How do you grip a patch of protein where greasy side chains sit among charges? A binder has to cover the first without stranding the second away from water. Our target is a bacterial BrnT family toxin, and the site spans strands, a helix and loops. Every structure and outcome here comes from computation, not from experiment.

Here is the target: MNNKNKFEWDENKRQSNIDKHGIDFEDAIQIFEDRMRVEAPSSQKGEERYITFGVVNEVVLAVVYTNRNNVKRIISARVAHENERRIYYFQE

And here is the starting nanobody: QVQLVESGGGLVQAGGSLRLSCAASGFTVGSYIMYWYRQAPGKEREWVAAILRRGGGTEYADSVKGRFTISRDNAKNTVYLQMNSLKPEDTAVYYCYVFAGDHYWGQGTQVTVSA

The two are predicted to dock like this:
């Protein structure tokens, strides 16, 4: 196992994300295998959060996470908005 | 090691202009997406503008569109934020940011817009 690929989340948030967005965190973490993913800081409520735009199963997702002791804690995952898709596709 | 240093902040009257600079070292600015963020006292840090790789375009927050311009000088390895028609609501510490293998922030430069 590669320690740099460890993920965690709140199980209740995982379930609510499925209900709200149709996206399971178990699938969303594939975004970190996208070598063309775009990383940016996200709005925060006292802790540093980051947002990643990348492709999972041919769809550009936006995944919000925070870093805790070399583990990425997944906060939310949704389909990327138009401007976020533009950043992903036109980054070059 | 990656380093970002912002400068050019100051006190300016509403309607005025300022140009911020973000001098980068440890990477080539044209090879990465470069961002400006700002944070007003007691508020969350918010995105302002982004410049894509190799002149691939620019993006702006709605609150600054038409007033702010992000640009890059590859020879000086520096990113700029030209801020025109400044409003008191633009008062904040302005930060540049890059993801270059890891997340990097500058220390920020204060912009204060008086009524």
């Amino acid at each position: 196992m590669n320690n740099k690929n460890k993920f965690e989340w709140d199980e209740n948030k995982r379930q609510s994300n499925i209900d709200k967005h149709g996206i399971d965190f178990e699938d969303a973490i594939q975004i970190f295998e996208d070598r063309m993913r775009v990383e940016a800081p996200s709005s925060q409520k006292g802790e540093e959060r980051y947002i990643t735009f990348g492709v999972v199963n041919e769809v550009v997702l936006a995944v919000v996470y925070t870093n805790r002791n070399n583990v990425k804690r997944i906060i939310s995952a949704r389909v990327a908005h138009e401007n976020e898709r533009r950043i992903y596709y036109f980054q070059e | 090691q990656v380093q970002l240093v912002e400068s050019g902040g100051g006190l300016v009257q509403a309607g005025g202009s300022l140009r911020l600079s973000c001098a980068a070292s440890g990477f080539t600015v044209g090879s990465y997406i470069m961002y400006w963020y700002r944070q007003a006292p007691g508020k969350e840090r918010e995105w302002v503008a982004a410049i894509l790789r190799r002149g691939g375009g620019t993006e702006y927050a709605d609150s600054v569109k038409g007033r702010f311009t992000i640009s890059r000088d590859n020879a000086k390895n520096t990113v700029y934020l030209q801020m025109n028609s400044l409003k008191p609501e633009d008062t904040a510490v302005y930060y540049c940011y890059v993801f270059a293998g890891d997340h990097y922030w500058g220390q920020g430069t204060q912009v204060t817009v008086s009524a």

Numbering runs sequentially along each chain, with no antibody scheme. Every swap is in the binder, and each mutant faces the best design so far, the reference. We begin with a nanobody whose placement on the target is uncertain.

## R53H+F99L+H103F

For R53H+F99L+H103F, the predicted strength of binding shrinks. CDR2 gives up a positive charge, while CDR3 loses an aromatic ring at one position and turns greasier at another. Neither design docks convincingly, so contacts cannot tell us why.

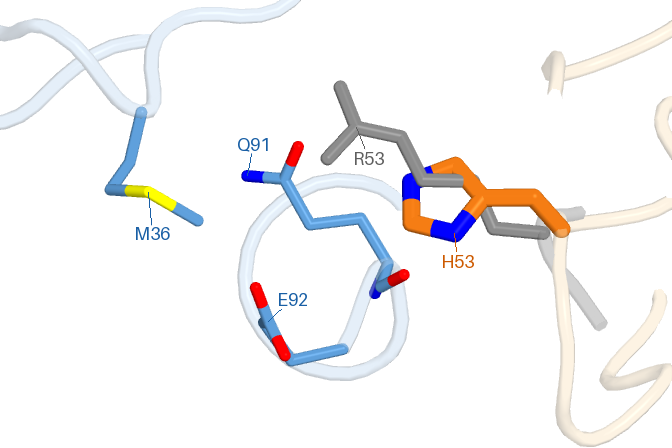
R53H near target Met36, Gln91 and Glu92, with the old side chain gray, the new one orange and the target blue. These views use one predicted model apiece and draw its polar contacts as dashes; the discussion ignores those that don't recur across predictions.

## Y35F+E59H

If I had to sum up the prediction for Y35F+E59H in a word, it'd be neutral. Removing a CDR1 hydroxyl and a CDR2 acid leaves the placement unresolved, and we keep the starting design.

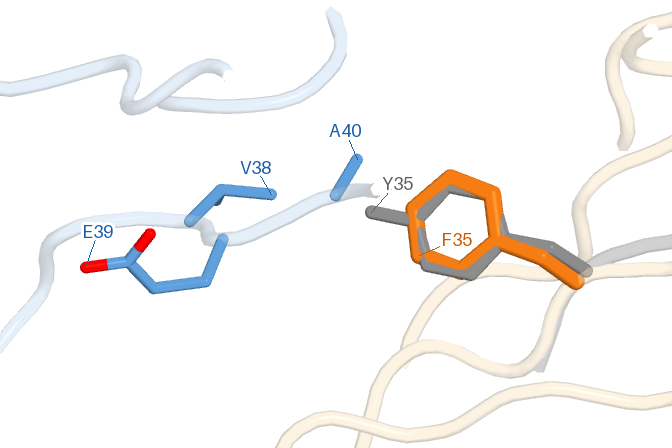
Y35F beside target Val38, Glu39 and Ala40.

## E59Q+Y97R

When E59Q+Y97R is introduced, the modelled complex is weaker. CDR2 loses its acid and CDR3 trades a ring for a long cation, but there is still no reliable geometry to interpret.

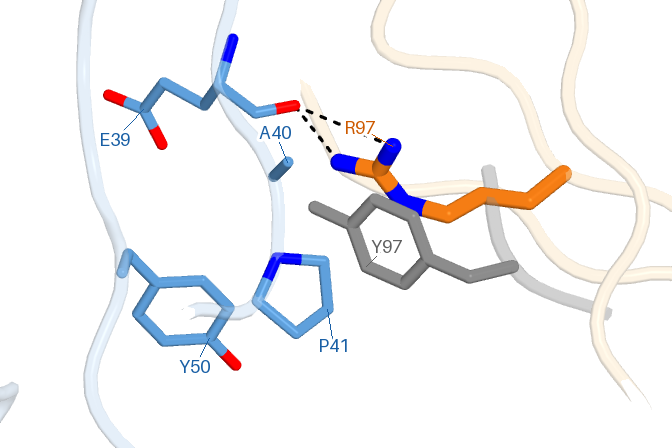
Y97R with target Glu39, Ala40, Pro41 and Tyr50.

## L52N+R53F

The L52N+R53F mutant is expected to bind less strongly. One CDR2 position becomes polar and its neighbor aromatic. Docking remains uncertain, and the reference stands.

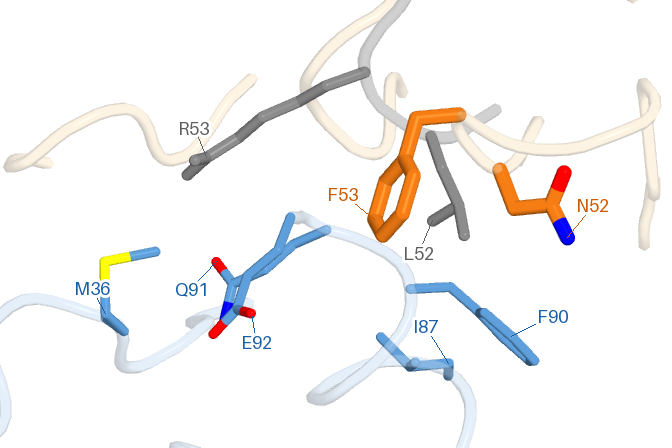
R53F and L52N near target Ile87, Phe90, Gln91 and Glu92.

## Y35F+Y97T+F99Y

For Y35F+Y97T+F99Y, predicted binding grows far stronger, giving us a new reference with a well-defined pose. Phe35 in CDR1 rests on target Ala40. In CDR3, Thr97 meets target Pro41 and Tyr99 lies against target Glu39.

Plausibly, a ring without its hydroxyl suits the nonpolar alanine, and compact threonine leaves room for the proline. But Y35F brought no gain alongside E59H, and no swap here can take sole credit.

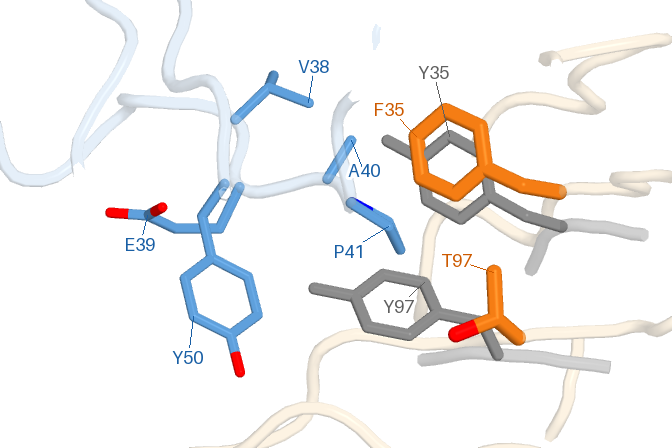
Y35F and Y97T along target Val38, Glu39, Ala40 and Pro41.

## F35L+A50Y+E59D

My verdict on F35L+A50Y+E59D, as predicted, is much worse. The pose becomes unreliable. In the reference, Phe35 covers target Ala40, and CDR2's Ala50 grazes target Ile87. Glu59 lies along the target helix at Asn83, Arg86 and Ile87, forming a salt bridge with the arginine. Leucine may cover too little, tyrosine may crowd the helix, or aspartate may fall short.

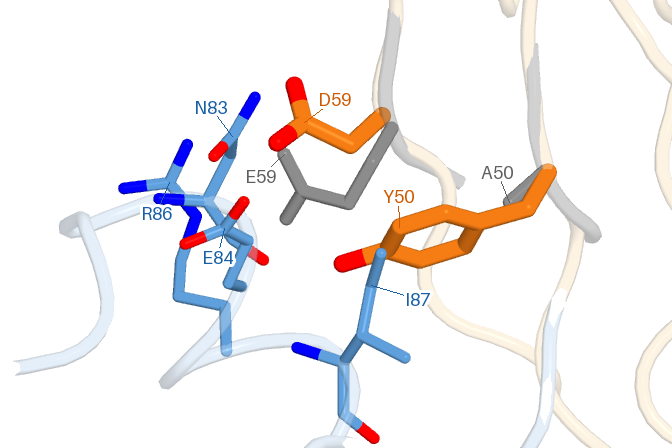
E59D and A50Y, laid onto the earlier pose, near target Asn83, Arg86 and Ile87.

## R53Q+T97W

With R53Q+T97W, the computed complex is far weaker and no longer docks dependably. Arg53 had leaned on target Gln91 and hydrogen-bonded to it, including backbone to backbone. Glutamine could in principle keep that backbone bond, so I suspect the bulky tryptophan, wedged where Thr97 met target Pro41.

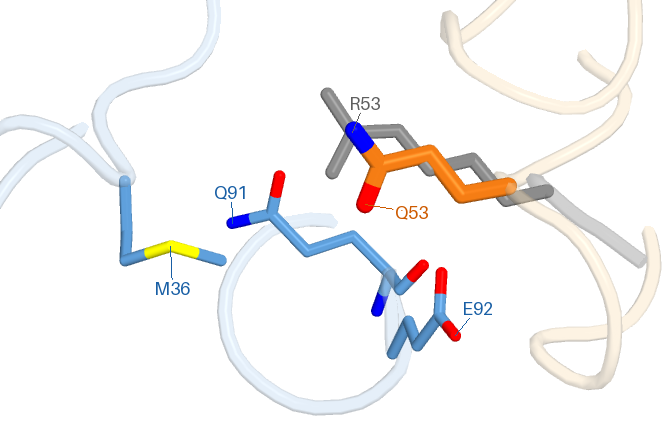
R53Q beside target Met36, Gln91 and Glu92.

## I33N+T97Y+Y99F

The I33N+T97Y+Y99F mutant is predicted to bind less strongly, though it keeps a pose. In CDR1, Asn33 hydrogen-bonds to target Gln91 but gives up isoleucine's packing against that residue and Val38. Tyr97 reaches target Ala40 as well as Pro41, while the binder's His103 loses Ala40. Phe99 still touches target Glu39. The new hydrogen bond may not repay the lost packing.

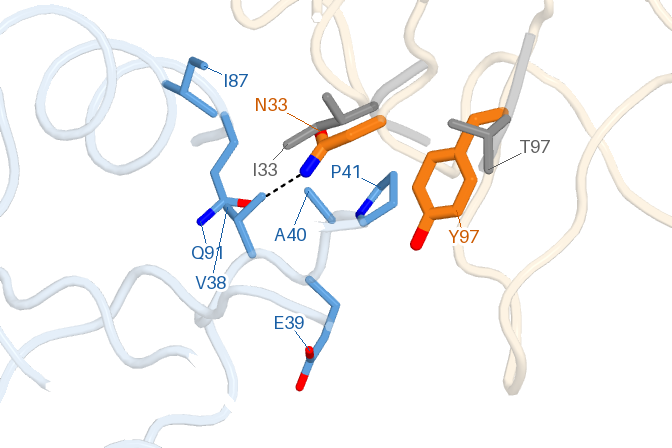
T97Y and I33N with target Val38, Ala40, Pro41 and Gln91.

## L52N+R53N+D102S

For L52N+R53N+D102S, the predicted strength of binding grows, and this becomes the reference. Leu52 had nestled among target Ile87, Phe90 and Gln91; Asn52 stays against Phe90 and hydrogen-bonds to its backbone. Asn53 trades arginine's bonds with target Gln91 for one to the Glu92 backbone, still touching Gln91. Position 102 in CDR3 makes no lasting contact either way.

The binder's Ala50, Arg54 and Glu59 also gain contact with target Ile87, Glu92 and Phe90, respectively. Short amides may let CDR2 settle closer, although L52N fared worse earlier, paired with R53F.

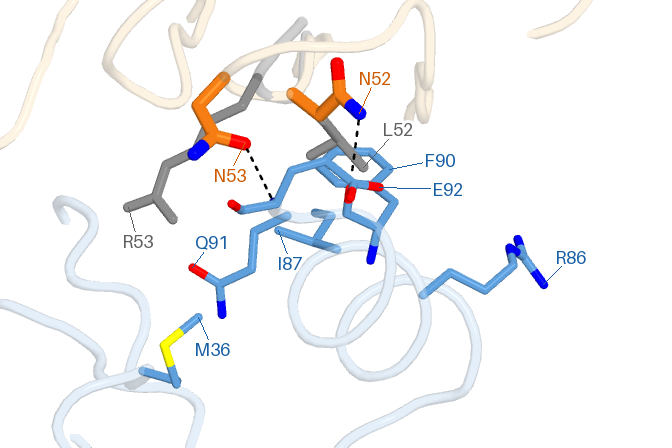
L52N and R53N facing target Ile87, Phe90, Gln91 and Glu92.

## T97Y+Y99F+H103E

Summing up T97Y+Y99F+H103E, the prediction is much worse, with no dependable placement. His103 had touched target Glu39, Ala40 and Tyr50, so glutamate there may be repelled by Glu39. The other swaps change the residues meeting target Pro41 and Glu39, and they allowed a pose before, which points tentatively to the new acid.

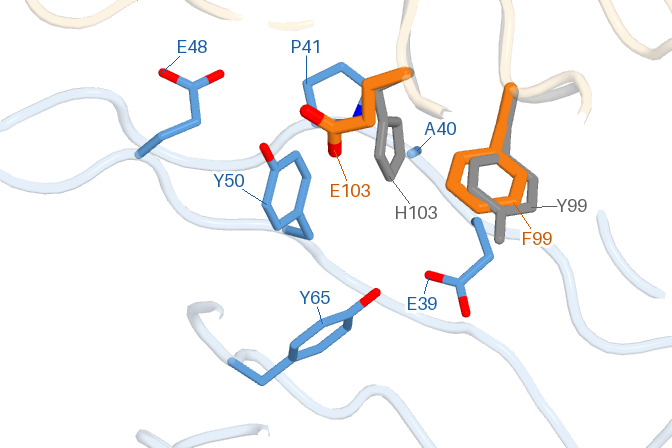
H103E and Y99F, laid onto the earlier pose, near target Glu39, Ala40 and Tyr50.

## I33N+N52L+G57S

When I33N+N52L+G57S is introduced, the modelled complex is much weaker. Asn33 again trades nonpolar packing for a hydrogen bond to target Gln91. Leu52 regains its old contacts but cannot bond to the target backbone, and CDR2's Ser57 only brushes target Phe90, as glycine did. The binder's Ala50 and Glu59 lose target Ile87 and Phe90, respectively, suggesting a looser fit along the helix.

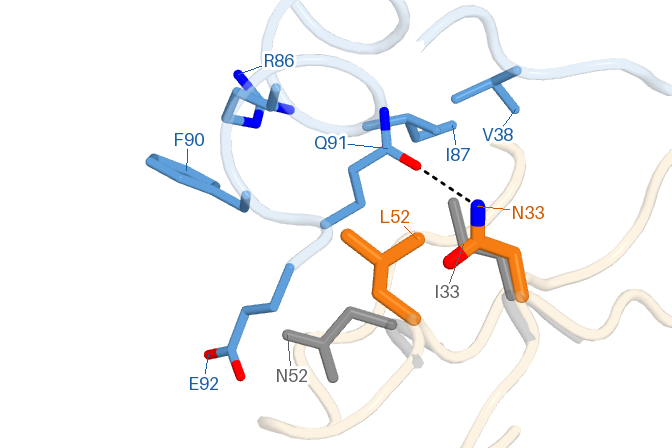
N52L and I33N near target Val38, Ile87, Phe90 and Gln91.

## N53Y+G55K+T97M

The N53Y+G55K+T97M mutant is expected to bind far less strongly, and its pose is uncertain. Tyrosine replaces the amide bonded to target Glu92's backbone, and methionine lengthens the side chain facing target Pro41. Gly55 had no steady contact, but lysine could restrict the CDR2 turn.

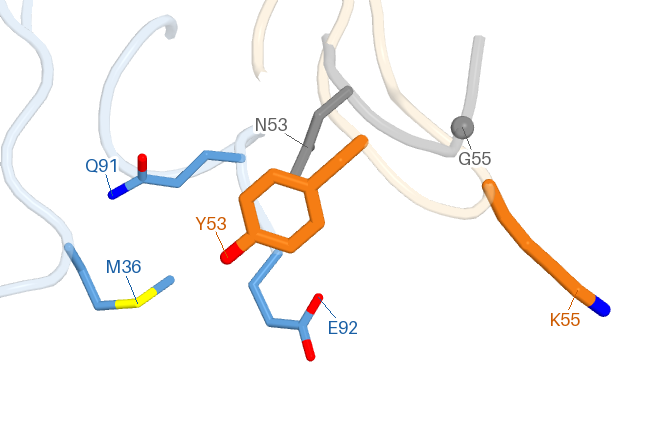
N53Y and G55K with target Met36, Gln91 and Glu92.

## G30I+S31D+Y32N

For G30I+S31D+Y32N, computed binding strengthens, and we carry all three forward. These CDR1 positions make no steady target contact before or after. The binder's Asn52 even lets go of target Phe90, and Ala50 of target Ile87. The contacts don't explain this gain.

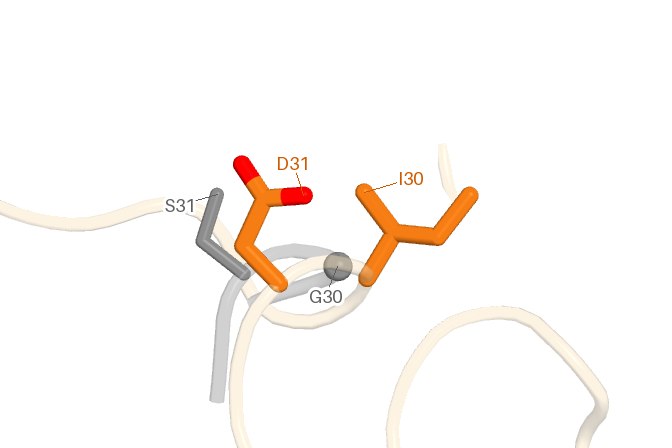
G30I and S31D, with no target residue close enough to draw.

## I51F+T58S

In a word, the prediction for I51F+T58S is better, so this is now the reference. Neither CDR2 position engages the target, and the binder's Asn53 loses some packing against target Glu92. The swaps may reshape the loop's support, but that is a guess.

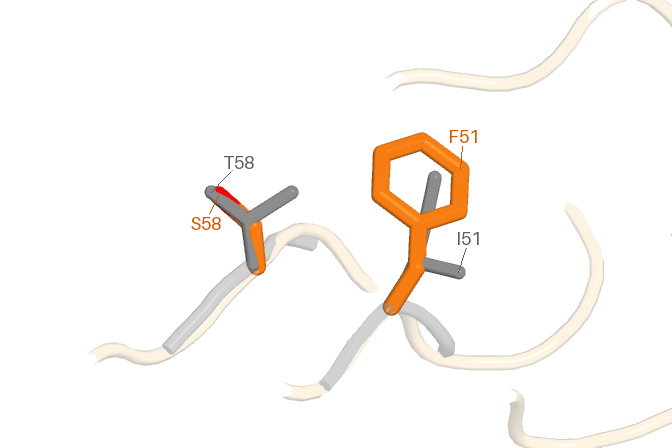
I51F and T58S, with no target residue within drawing range.

## A50N+Y99R+H103N

With A50N+Y99R+H103N, the predicted complex is far weaker and loses its defined placement. Ala50, back against target Ile87 in the reference, becomes larger and polar beside a hydrocarbon. Both CDR3 rings touching target Glu39 disappear. Arginine might seem a natural partner for that acid, but it does not rescue this combination.

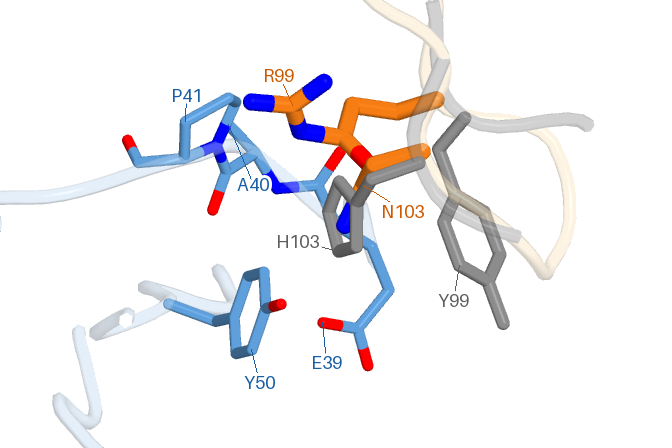
H103N and Y99R, laid onto the earlier pose, near target Glu39, Ala40 and Tyr50.

## N52D+R54K+G55V

The N52D+R54K+G55V mutant is expected to bind much less strongly, and docking becomes doubtful. The reference's Asn52 touches target Gln91 and now hydrogen-bonds to the Ile87 backbone; aspartate cannot donate to a carbonyl. Arg54 rested on target Glu92, which Gly55 skimmed, so lysine and branched valine may also disturb the fit.

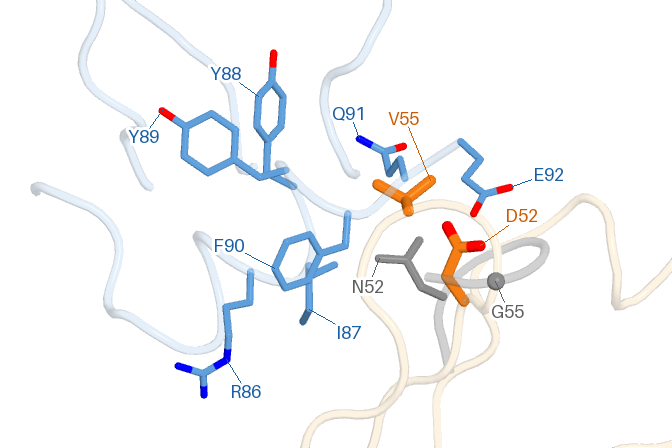
N52D and G55V, laid onto the earlier pose, near target Ile87, Gln91 and Glu92.

## N52L+Y99F

For N52L+Y99F, predicted binding shrinks sharply and the pose is no longer trustworthy. We remove the amide bonded to target Ile87's backbone and the hydroxyl from the ring against target Glu39. Leu52 and Phe99 have each appeared in well-docked designs, so their cost probably depends on their surroundings.

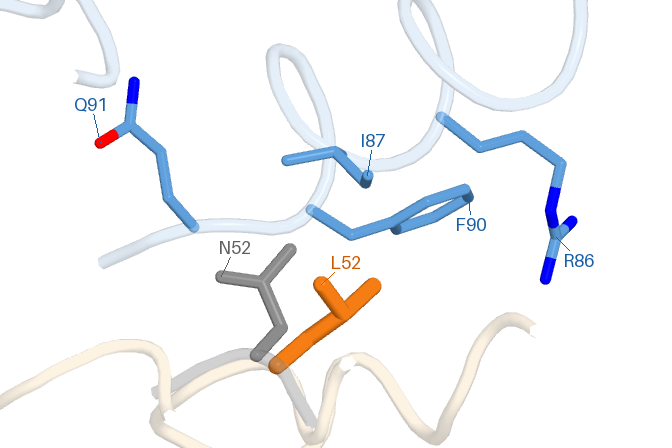
N52L beside target Arg86, Ile87, Phe90 and Gln91.

## G55Y+E59K+Y99N

My summary of the prediction for G55Y+E59K+Y99N is much worse, with no settled pose. Lys59 puts a positive charge where glutamate paired with target Arg86, a likely repulsion. Tyr55 adds bulk near target Glu92, and Asn99 removes the ring against target Glu39. Any of these could contribute.

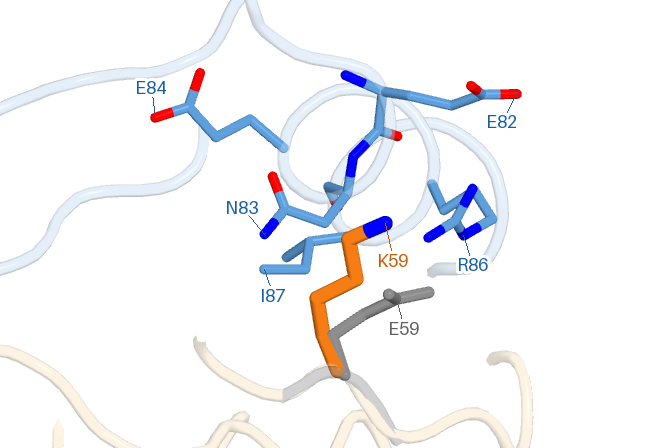
E59K, laid onto the earlier pose, near target Asn83, Arg86 and Ile87.

## What this target wants

The best design is the reference reached with I51F+T58S, predicted to bind far better than the start: QVQLVESGGGLVQAGGSLRLSCAASGFTVIDNIMFWYRQAPGKEREWVAAFNNRGGGSEYADSVKGRFTISRDNAKNTVYLQMNSLKPEDTAVYYCTVYAGSHYWGQGTQVTVSA

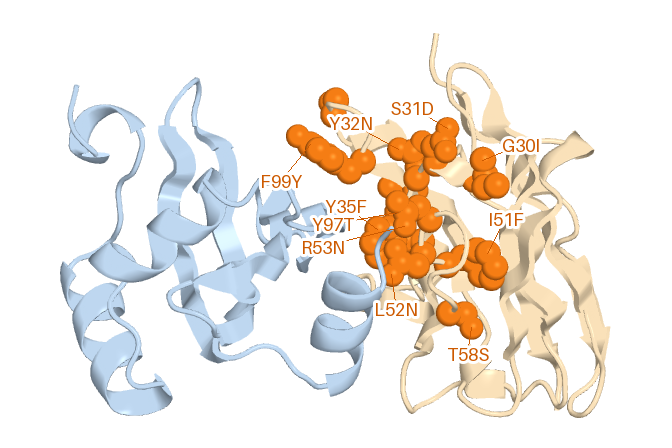
The final complex, target pale blue and binder pale orange, with side chains that differ from the start as orange spheres.

Since swaps came in groups, individual preferences are inferences. Along the target's strand, the predictions favor nonpolar Ile33 on Val38 and Phe35 on Ala40, compact Thr97 on Pro41, and the rings of Tyr99 and His103 beside Glu39.

Along the target's helix and tail, they favor small Ala50 against Ile87, acidic Glu59 opposite Arg86, and Arg54 against Glu92. Short, neutral amides at binder positions 52 and 53 supply hydrogen bonds to the target backbone.

The unaltered framework helps carry the modelled interface. Its Tyr37 and Trp105 flank target Pro41, Trp47 meets target Asn83, and Arg45 forms a salt bridge with target Glu48. The accepted swaps at binder positions 30 to 32, 51 and 58 stay, though their benefit is unexplained.

The predictions argue against bulk at binder positions 50, 55 and 97, against making 33 polar or stripping the amide from 52, and against placing like charges opposite target Glu39 or Arg86.